Researcher: The target is a BIG2 domain-containing protein from Bacilli, possibly a single domain of it, and the binder is a 72-residue minibinder.

Target sequence: MVDTFRIYKKDGTKVTEGASPLSITGVAANTQVAKGDYTAVRVSGDVESAKVDIPAFKTLPIAVTGVTLDKTAADVEQGATLKLTPTVAPANATDKSGAWASSNTAIATVSGGTVTVKSDATVDGTTEISFTTTDGGKAAKCTVTAKAKAEG

Starting binder: QSFKELLKELKELIKEAKKRGYKVKKAKDFNKYPNFLILWREDGEVKVILASKNPVESVKEAIENVKKILSQ

Co-folded model of the target and the binder:
């Protein structure tokens, strides 16, 4: 005879039932589940045993697999700005954060995805603007070229 | 097959599961009832193997169910 089981949430909601192994689904990524947040019972002839606490566990984060920028090259006038928008993959990655950097801050600086080209940047000077994800160190780049202000 | 041999077989299966990327949490002492074995990995699904009987049957059930999980 194969024993069957039921898994409950602490609030009494039945999660799943059947023969072992059972699956708990629907737990968000990177979530600490405490001992007893889920319980299990054995079922024999429709009679449930006393509940037994399922021990604590933590679900894994969803890892970053890549990142892109909406532009890989741009010409920007001295004193002007450019907005760069990163897209981190997958869309449901747990940690989409990252750091912006400029390889030559005499040409342009970057903060929060906004690139500011220096008023005194060398005309036709370049810098590499990068966004690097905290998780996995995935990087995307845009080459920004400083251009003289248009004459009015 | 002795209980010690069954525990060795289960340990080897758990090692294979970890090699495939599973995190594993198990009861400290399969001589105590009830016991459990939990396997999970990056896809977010948590597999719970429950044993409800004596230690020998619990280890046999764990072996069978880890094999089933690894064959998927």
């Amino acid at each position: 005879m194969v024993d069957t089981f039921r898994i409950y949430k602490k609030d009494g909601t039945k999660v799943t039932e059947g023969a072992s192994p059972l699956s708990i689904t629907g737990v968000a990524a990177n979530t600490q589940v405490a001992k007893g947040d889920y319980t299990a019972v054995r079922v024999s002839g429709d009679v449930e045993s006393a509940k037994v606490d399922i021990p604590a566990f933590k679900t894994l984060p969803i890892a970053v697999t890549g990142v892109t920028l909406d532009k890989t090259a741009a010409d920007v006038e001295q004193g002007a700005t450019l907005k760069l928008t990163p897209t981190v993959a997958p869309a449901n990655a747990t940690d989409k954060s990252g750091a912006w950097a400029s390889s030559n801050t005499a040409i342009a600086t970057v903060s929060g995805g906004t690139v500011t080209v220096k008023s005194d940047a060398t005309v036709d000077g370049t810098t590499e603007i990068s966004f690097t994800t905290t998780d996995g160190g995935k990087a995307a780049k845009c080459t920004v070229t400083a251009k003289a202000k248009a004459e009015g | 097959q002795s209980f010690k041999e069954l525990l060795k077989e289960l340990k080897e299966l758990i090692k294979e599961a970890k090699k495939r990327g599973y995190k594993v949490k198990k009861a400290k002492d399969f001589n105590k009832y009830p016991n459990f074995l939990i396997l999970w990995r990056e896809d977010g699904e948590v597999k719970v193997i429950l044993a409800s009987k004596n230690p020998v049957e619990s280890v046999k059930e764990a072996i069978e169910n880890v094999k089933k999980i690894l064959s998927q």

Where do they meet?

Modeller: On a largely hydrophobic stretch of target strands and loops, including Phe5, Ile7, Ser20 to Ile24 and Val52 to Leu60. The binder's third strand pairs with the backbone of target Leu22 and Ile24, while its second strand covers target Pro55 and Phe57. All structures and outcomes here are computed, not measured. Each mutant is compared with the parent, meaning the best binder so far.

Researcher: What does K23E/G44P/V46L/S52A do?

Modeller: It ranks worse, and no reliable pose emerges. In the parent, Lys23 on the first strand rests against target Leu60 and Val46 on the third against target Phe57, while loop residues Gly44 and Ser52 make only marginal contact. No one substitution can be blamed.

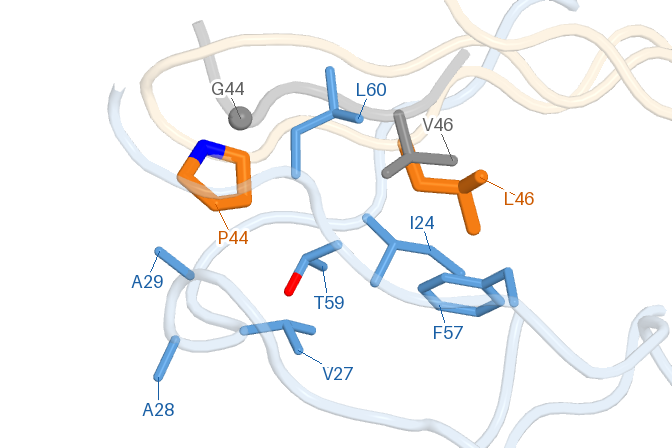
V46L and G44P near target Ile24, Phe57 and Leu60, with old side chains gray, new ones orange and target residues blue. The close-ups each come from a single predicted structure, whose polar contacts are dashed; a bond that most other predictions lack is treated as absent in the text.

Researcher: And K53D/N65E?

Modeller: The calculation disfavors it and cannot place the binder with confidence. The parent's Asn65, on the second helix, hydrogen-bonds to target Ser20 and lies against Pro21; its loop residue Lys53 only grazes the target. Both substitutions introduce acids, but their separate effects are unknown.

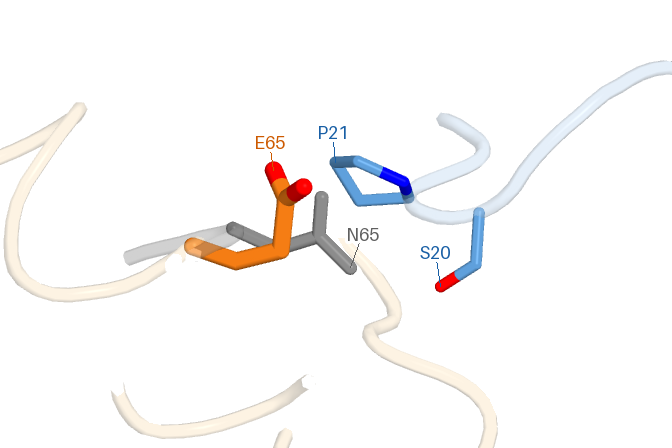
N65E beside target Ser20 and Pro21.

Researcher: How does F36I/E45D fare?

Modeller: It ranks far better and becomes the parent. On the second strand, Phe36 lies against target Pro55, whereas Ile36 meets target Ile54. In a binder loop, Asp45 gives up glutamate's hydrogen bond to target Ser23 but touches both Ser23 and Thr25. A branched aliphatic side chain may fit the hydrophobic patch better than a ring, though neither substitution is isolated.

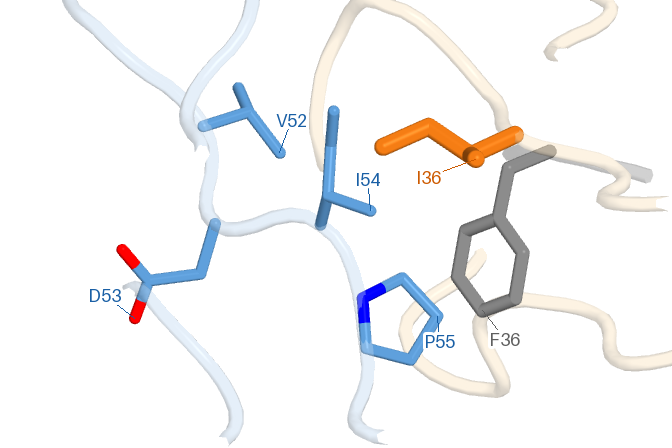
F36I with target Val52, Asp53, Ile54 and Pro55.

Researcher: What about V46F/K47V?

Modeller: This third-strand mutant ranks lower. Phe46 keeps the backbone pairing and adds packing against target Ile24 and Val27, but Val47 cannot make lysine's hydrogen bond to target Ser23. Binder Trp40 and Val48 also lose their packing on target Lys58 and Ile7, respectively, so the larger ring may displace its neighbors.

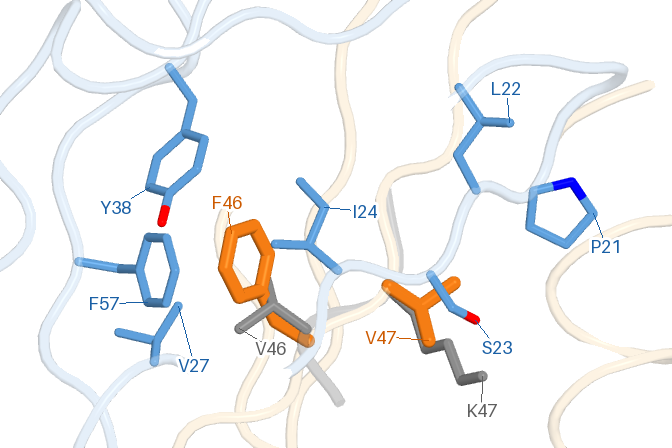
V46F and K47V near target Ser23, Ile24, Val27 and Phe57.

Researcher: And I36V/W40H/V46T/S52E?

Modeller: It ranks far worse, with no dependable pose. The parent's Ile36 covers target Ile54, and its Trp40 and Val46 both meet target Phe57. Smaller or more polar replacements plausibly erode that hydrophobic cover, although the new loop acid could also matter.

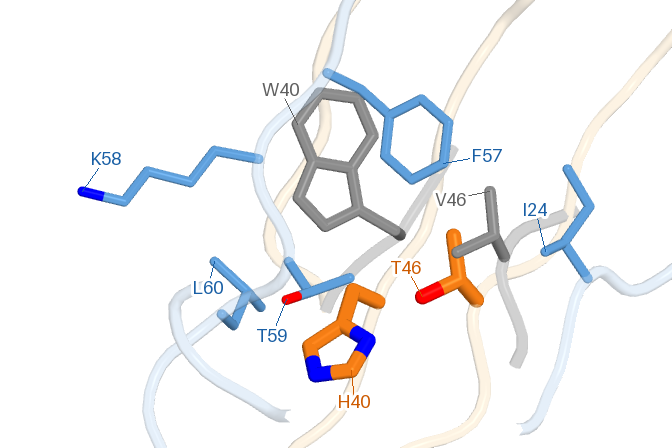
V46T and W40H around target Ile24, Phe57 and Lys58.

Researcher: What happens with A27F alone?

Modeller: It underperforms in silico. Binder Ala27, in a loop, only brushes target Pro55, while phenylalanine packs against it. That added contact does not explain the decline.

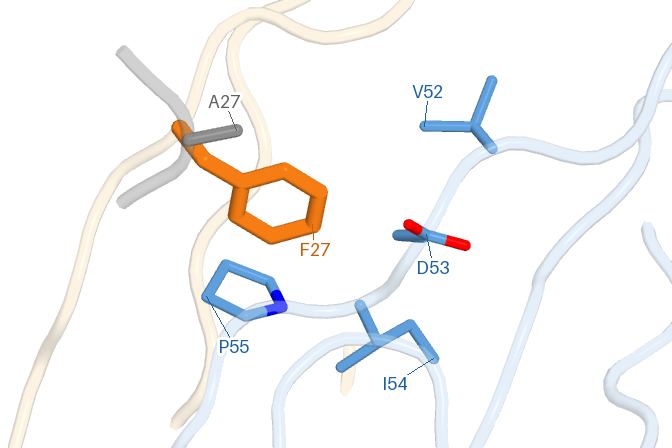
A27F beside target Val52 through Pro55.

Researcher: And W40D?

Modeller: The modelled interaction gets much weaker. On the second strand, Trp40 lies against target Phe57 and Lys58 and hydrogen-bonds to the Lys58 backbone. Aspartate hardly reaches that loop, and binder Asp45 also loses target Thr25. The likely reason is that tryptophan offers both a broad nonpolar face and a ring NH donor, and aspartate has neither.

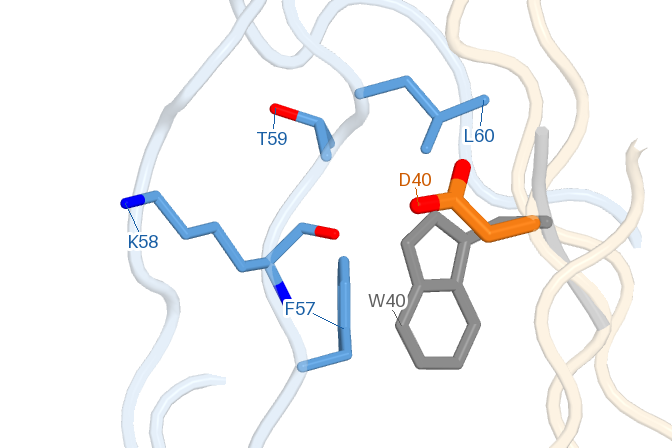
W40D with target Phe57, Lys58, Thr59 and Leu60.

Researcher: How about V46P?

Modeller: It ranks higher and is carried forward. At the start of the third strand, Pro46 keeps valine's contact with target Phe57 and its backbone hydrogen bond to target Ile24, presumably through its carbonyl, since proline lacks an NH. Binder Pro46 and Asp45 both gain packing on that isoleucine, and binder Lys47 on target Ser23. The compact ring may add contact without crowding.

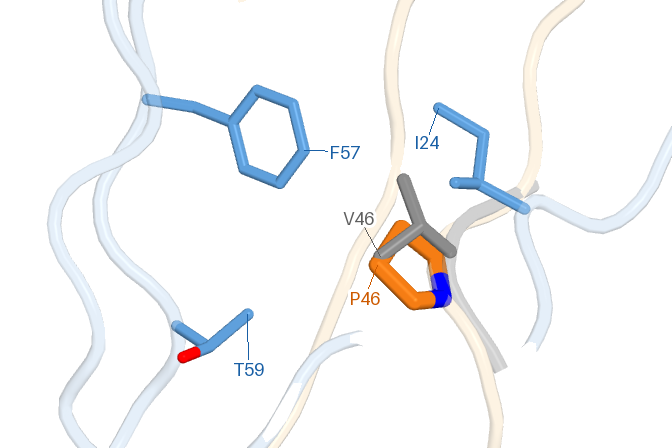
V46P near target Ile24, Phe57 and Thr59.

Researcher: What does Y33K/I36V/I38L/E42K give?

Modeller: A lower rank. On the second strand, Val36 and Leu38 both lose target Ile54, keeping only Pro55 and Phe57, respectively. In the binder's loops, Lys42 trades glutamate's contacts with target Ile62 and the Ala63 backbone for Leu60, and Lys33 loses tyrosine's faint contact. Thinner packing overall may be responsible.

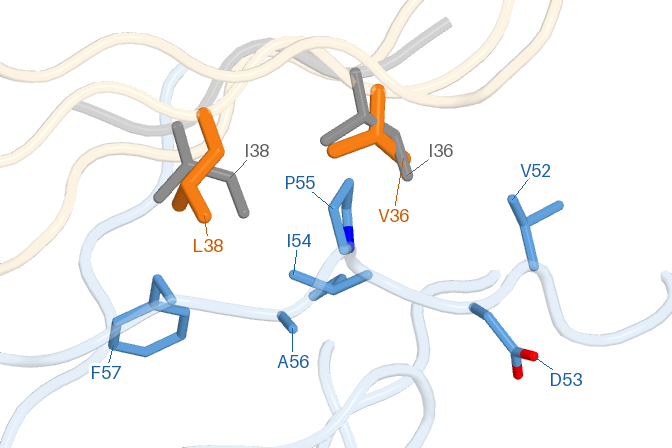
I36V and I38L along target Ile54, Pro55 and Phe57.

Researcher: And K23T/D45E/P46D/L50D?

Modeller: It is strongly disfavored by the calculation, and its placement is uncertain. The parent's Pro46 sits against target Ile24 and Phe57, and its Leu50, farther along the third strand, against target Phe5 and Ala40. Burying acids on such nonpolar surfaces is probably costly, though the other substitutions may contribute.

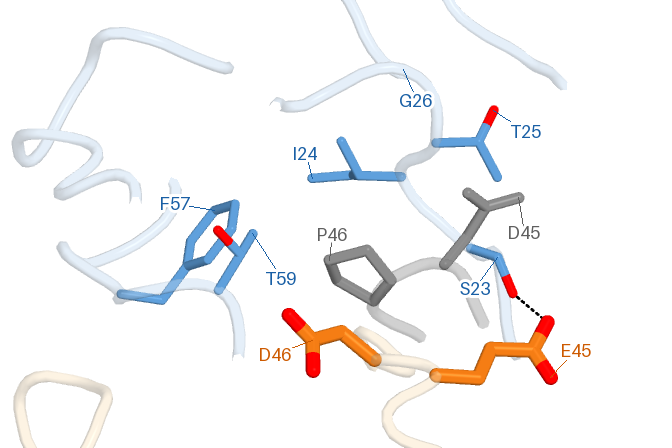
P46D and D45E near target Ser23, Ile24, Thr25 and Phe57.

Researcher: What of Y33G/P34F/L50G/N65E?

Modeller: It ranks far lower. Gly50 keeps the backbone hydrogen bond to target Ser20 but has no side chain to cover Phe5 and Ala40. In the binder's loop, Pro34 touches target Phe5 and Val52, whereas neither Phe34 nor Gly33 holds a stable contact. Glu65 loses asparagine's hydrogen bond to target Ser20, and binder Lys25 leaves target Pro55 and Ala56. These losses cannot be weighed separately.

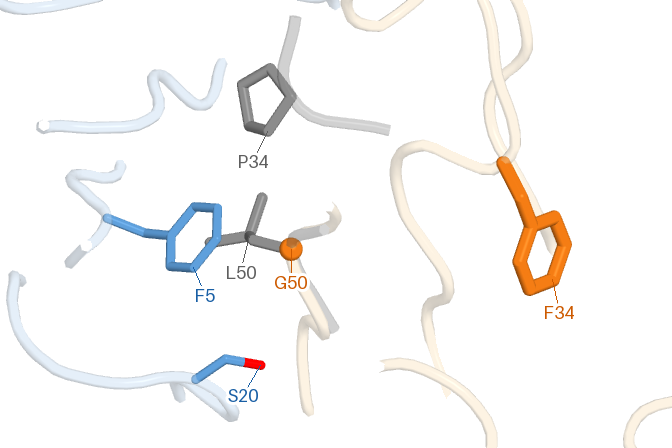
P34F and L50G near target Phe5 and Ser20, with the old binder laid onto the new pose.

Researcher: What of F30E/P34F/D43G/P46V?

Modeller: It outperforms the parent in silico and replaces it. Here Phe34 keeps proline's target partners and adds Ala40, Val41 and Arg42, perhaps because binder Leu50 is still there to support the ring. Nearby, binder Asp29 gains a salt bridge to target Lys35, Asn31 meets target Val52, and Tyr33 makes a backbone hydrogen bond to target Arg42. Loop positions 30 and 43 have no lasting contact before or after, and Val46 gives up packing on target Ile24. The loop around Phe34 is a plausible but unproven source of the gain.

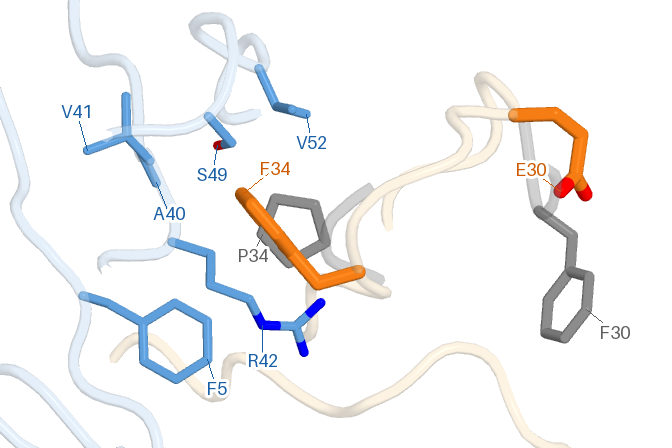
P34F and F30E with target Phe5, Ala40, Val41, Arg42 and Val52.

Researcher: How does A51R compare?

Modeller: It ranks about the same, so the parent stays. Either side chain at this third-strand position merely skims target Arg42, and a new contact between binder Lys68 and target Pro21 brings no evident benefit.

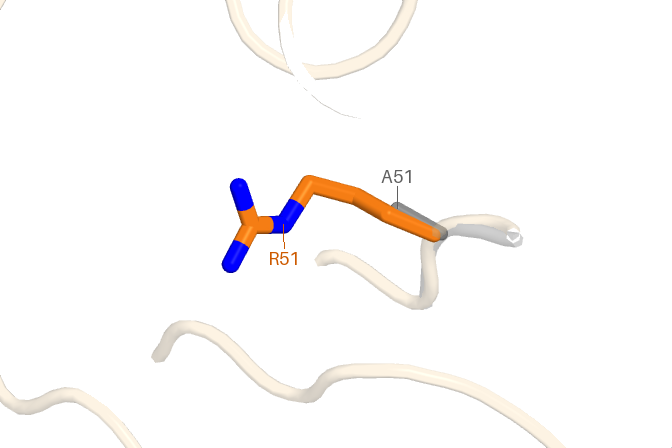
A51R, with no target residue close enough to be drawn.

Researcher: And N65S?

Modeller: The calculation has no clear preference, and Asn65 is retained. Serine preserves the helix's hydrogen bond to target Ser20 and its contact with Pro21, so a smaller polar side chain appears sufficient.

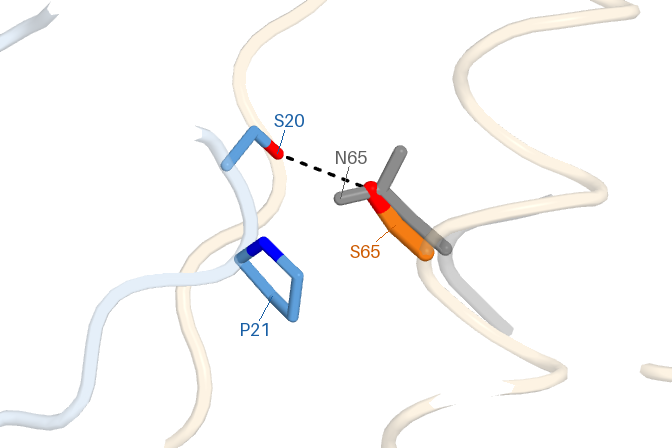
N65S beside target Ser20 and Pro21.

Researcher: What about F34L/I36Q/W40Y/V46K?

Modeller: It ranks much worse and yields no trustworthy pose. It alters the binder's hydrophobic contacts with target Phe5, Ile54 and Phe57 all at once. Glutamine and lysine probably suit those surfaces poorly, while leucine and tyrosine offer less area than the rings they replace.

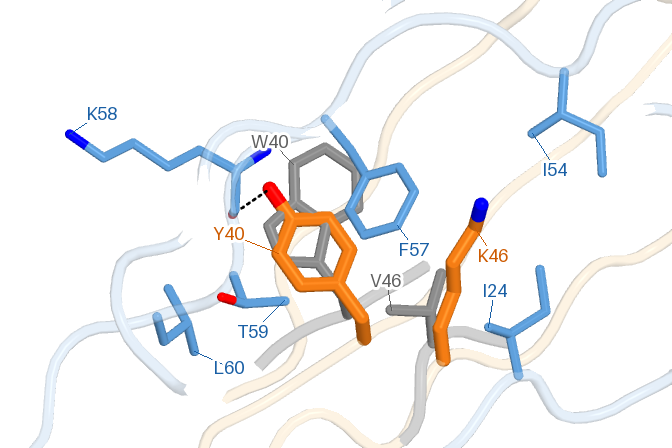
V46K and W40Y near target Ile24, Ile54, Phe57 and Lys58.

Researcher: And L50F?

Modeller: The modelled interaction is essentially unchanged, so leucine stays. Leu50 contacts target Phe5 and Leu22; phenylalanine adds Ile7, Ser20 and Ala40 and keeps the backbone hydrogen bond. Binder Asp29 also comes near the like-charged target Asp53, which might offset the extra packing.

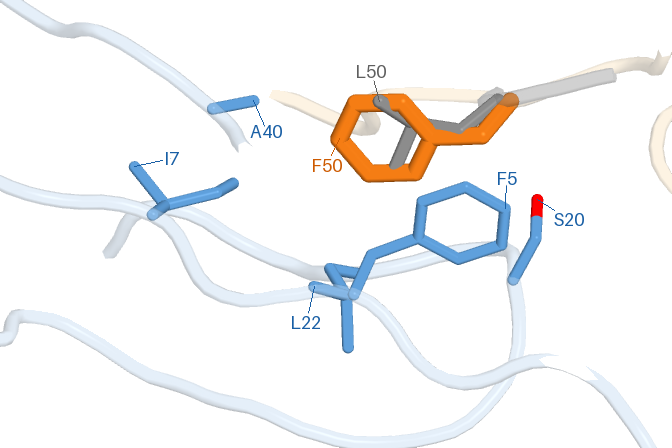
L50F among target Phe5, Ile7, Ser20, Leu22 and Ala40.

Researcher: How does N31G/Y33V/D45E/L50G do?

Modeller: It underperforms heavily in silico, without a convincing pose. The parent's Asn31 touches target Val52, its Tyr33 target Ser49 and Ala50, and its Asp45 target Thr25. Trimming the first two while removing the Leu50 side chain likely strips away packing, and glycine may also loosen the strand.

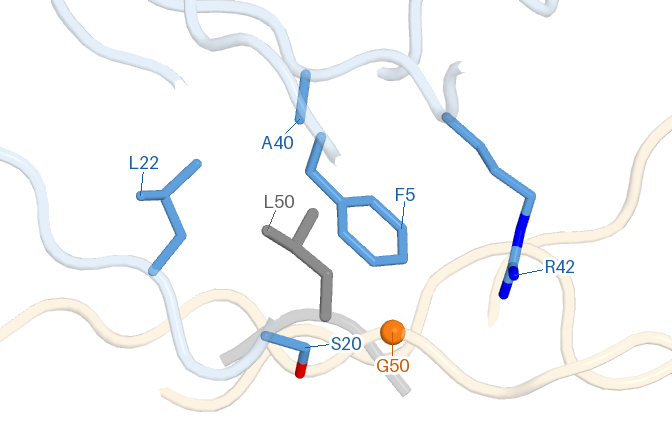
L50G with target Phe5, Ser20, Leu22, Ala40 and Arg42.

Researcher: And Y33E/I38L/D45E/N65D?

Modeller: It ranks about level with the parent and is not kept. Glu33 preserves the backbone hydrogen bond to target Arg42, and Asp65 the bond to target Ser20. Leu38 adds target Ile54 and Pro55 to its Phe57 contact, and Glu45 regains a hydrogen bond to target Ser23. The main interactions survive, which may explain the tolerance.

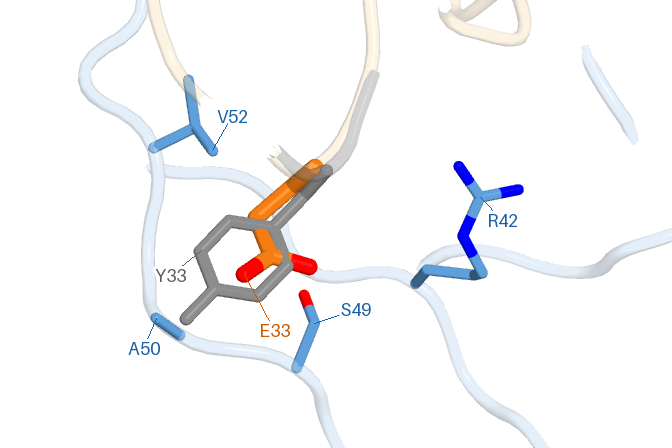
Y33E near target Arg42, Ser49, Ala50 and Val52.

Researcher: What does A27P/D45E/L50P/N65D do?

Modeller: The modelled interaction becomes far weaker. Pro50 still meets target Phe5 and Leu22 but loses the backbone hydrogen bond to Ser20, as expected without an NH. Binder Asp29, Asn31 and Tyr33 lose their links to target Lys35, Val52 and Arg42, and binder Glu45 makes little contact, while Pro27 and Asp65 keep their partners. Proline at 50 is a reasonable suspect, but it is not isolated.

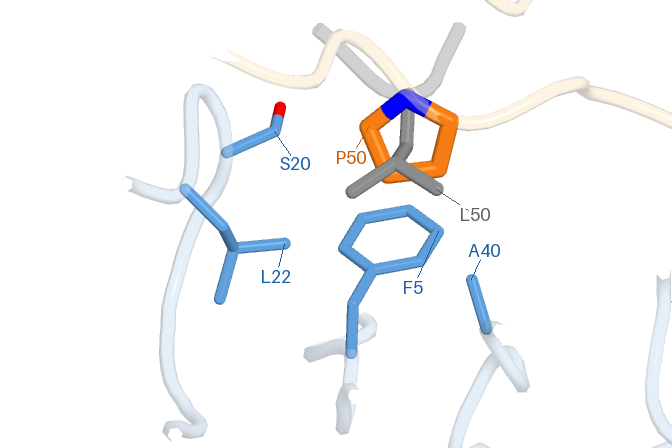
L50P beside target Phe5, Ser20, Leu22 and Ala40.

Researcher: Which design ranks highest overall?

Modeller: The one carrying F30E/P34F/F36I/D43G/E45D, with position 46 back at valine. It ranks far better than the start, and its interface is predicted with confidence.

Final binder: QSFKELLKELKELIKEAKKRGYKVKKAKDENKYFNILILWREGGDVKVILASKNPVESVKEAIENVKKILSQ

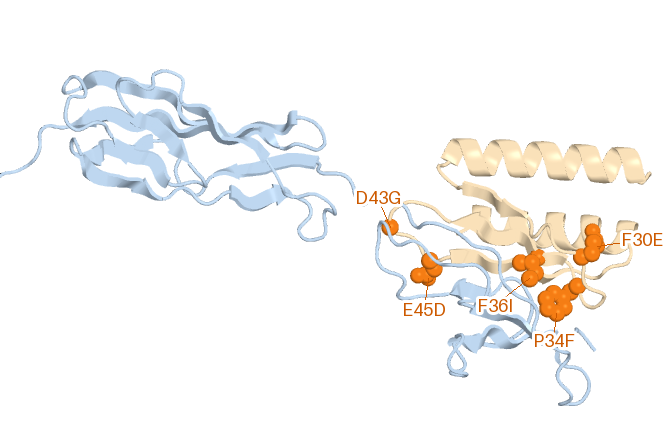
The whole final complex, with the target pale blue, the binder pale orange and side chains that differ from the start as orange spheres.

Researcher: So what does this target want from a binder?

Modeller: The predictions favor a strand paired with target Leu22 and Ile24, surrounded by hydrophobic packing. Along that binder strand, they favor compact valine or proline at 46 and leucine or phenylalanine at 50, with Val48 covering target Ile7. Binder Trp40, against target Phe57 and Lys58, has the clearest individual support. Binder Ile36 on target Ile54 and Phe34 on the patch around target Phe5 belong to favored mutants, though always alongside other substitutions. At the edge, asparagine or serine at binder position 65 supplies a hydrogen bond to target Ser20.

The predictions disfavor aspartate at binder position 40 and phenylalanine at 27. They also disfavor combinations that put larger or polar residues at 46, or glycine, proline or aspartate at 50. Extra contact alone does not ensure a higher rank: the favored designs add it while keeping the backbone hydrogen bonds and the central hydrophobic cover.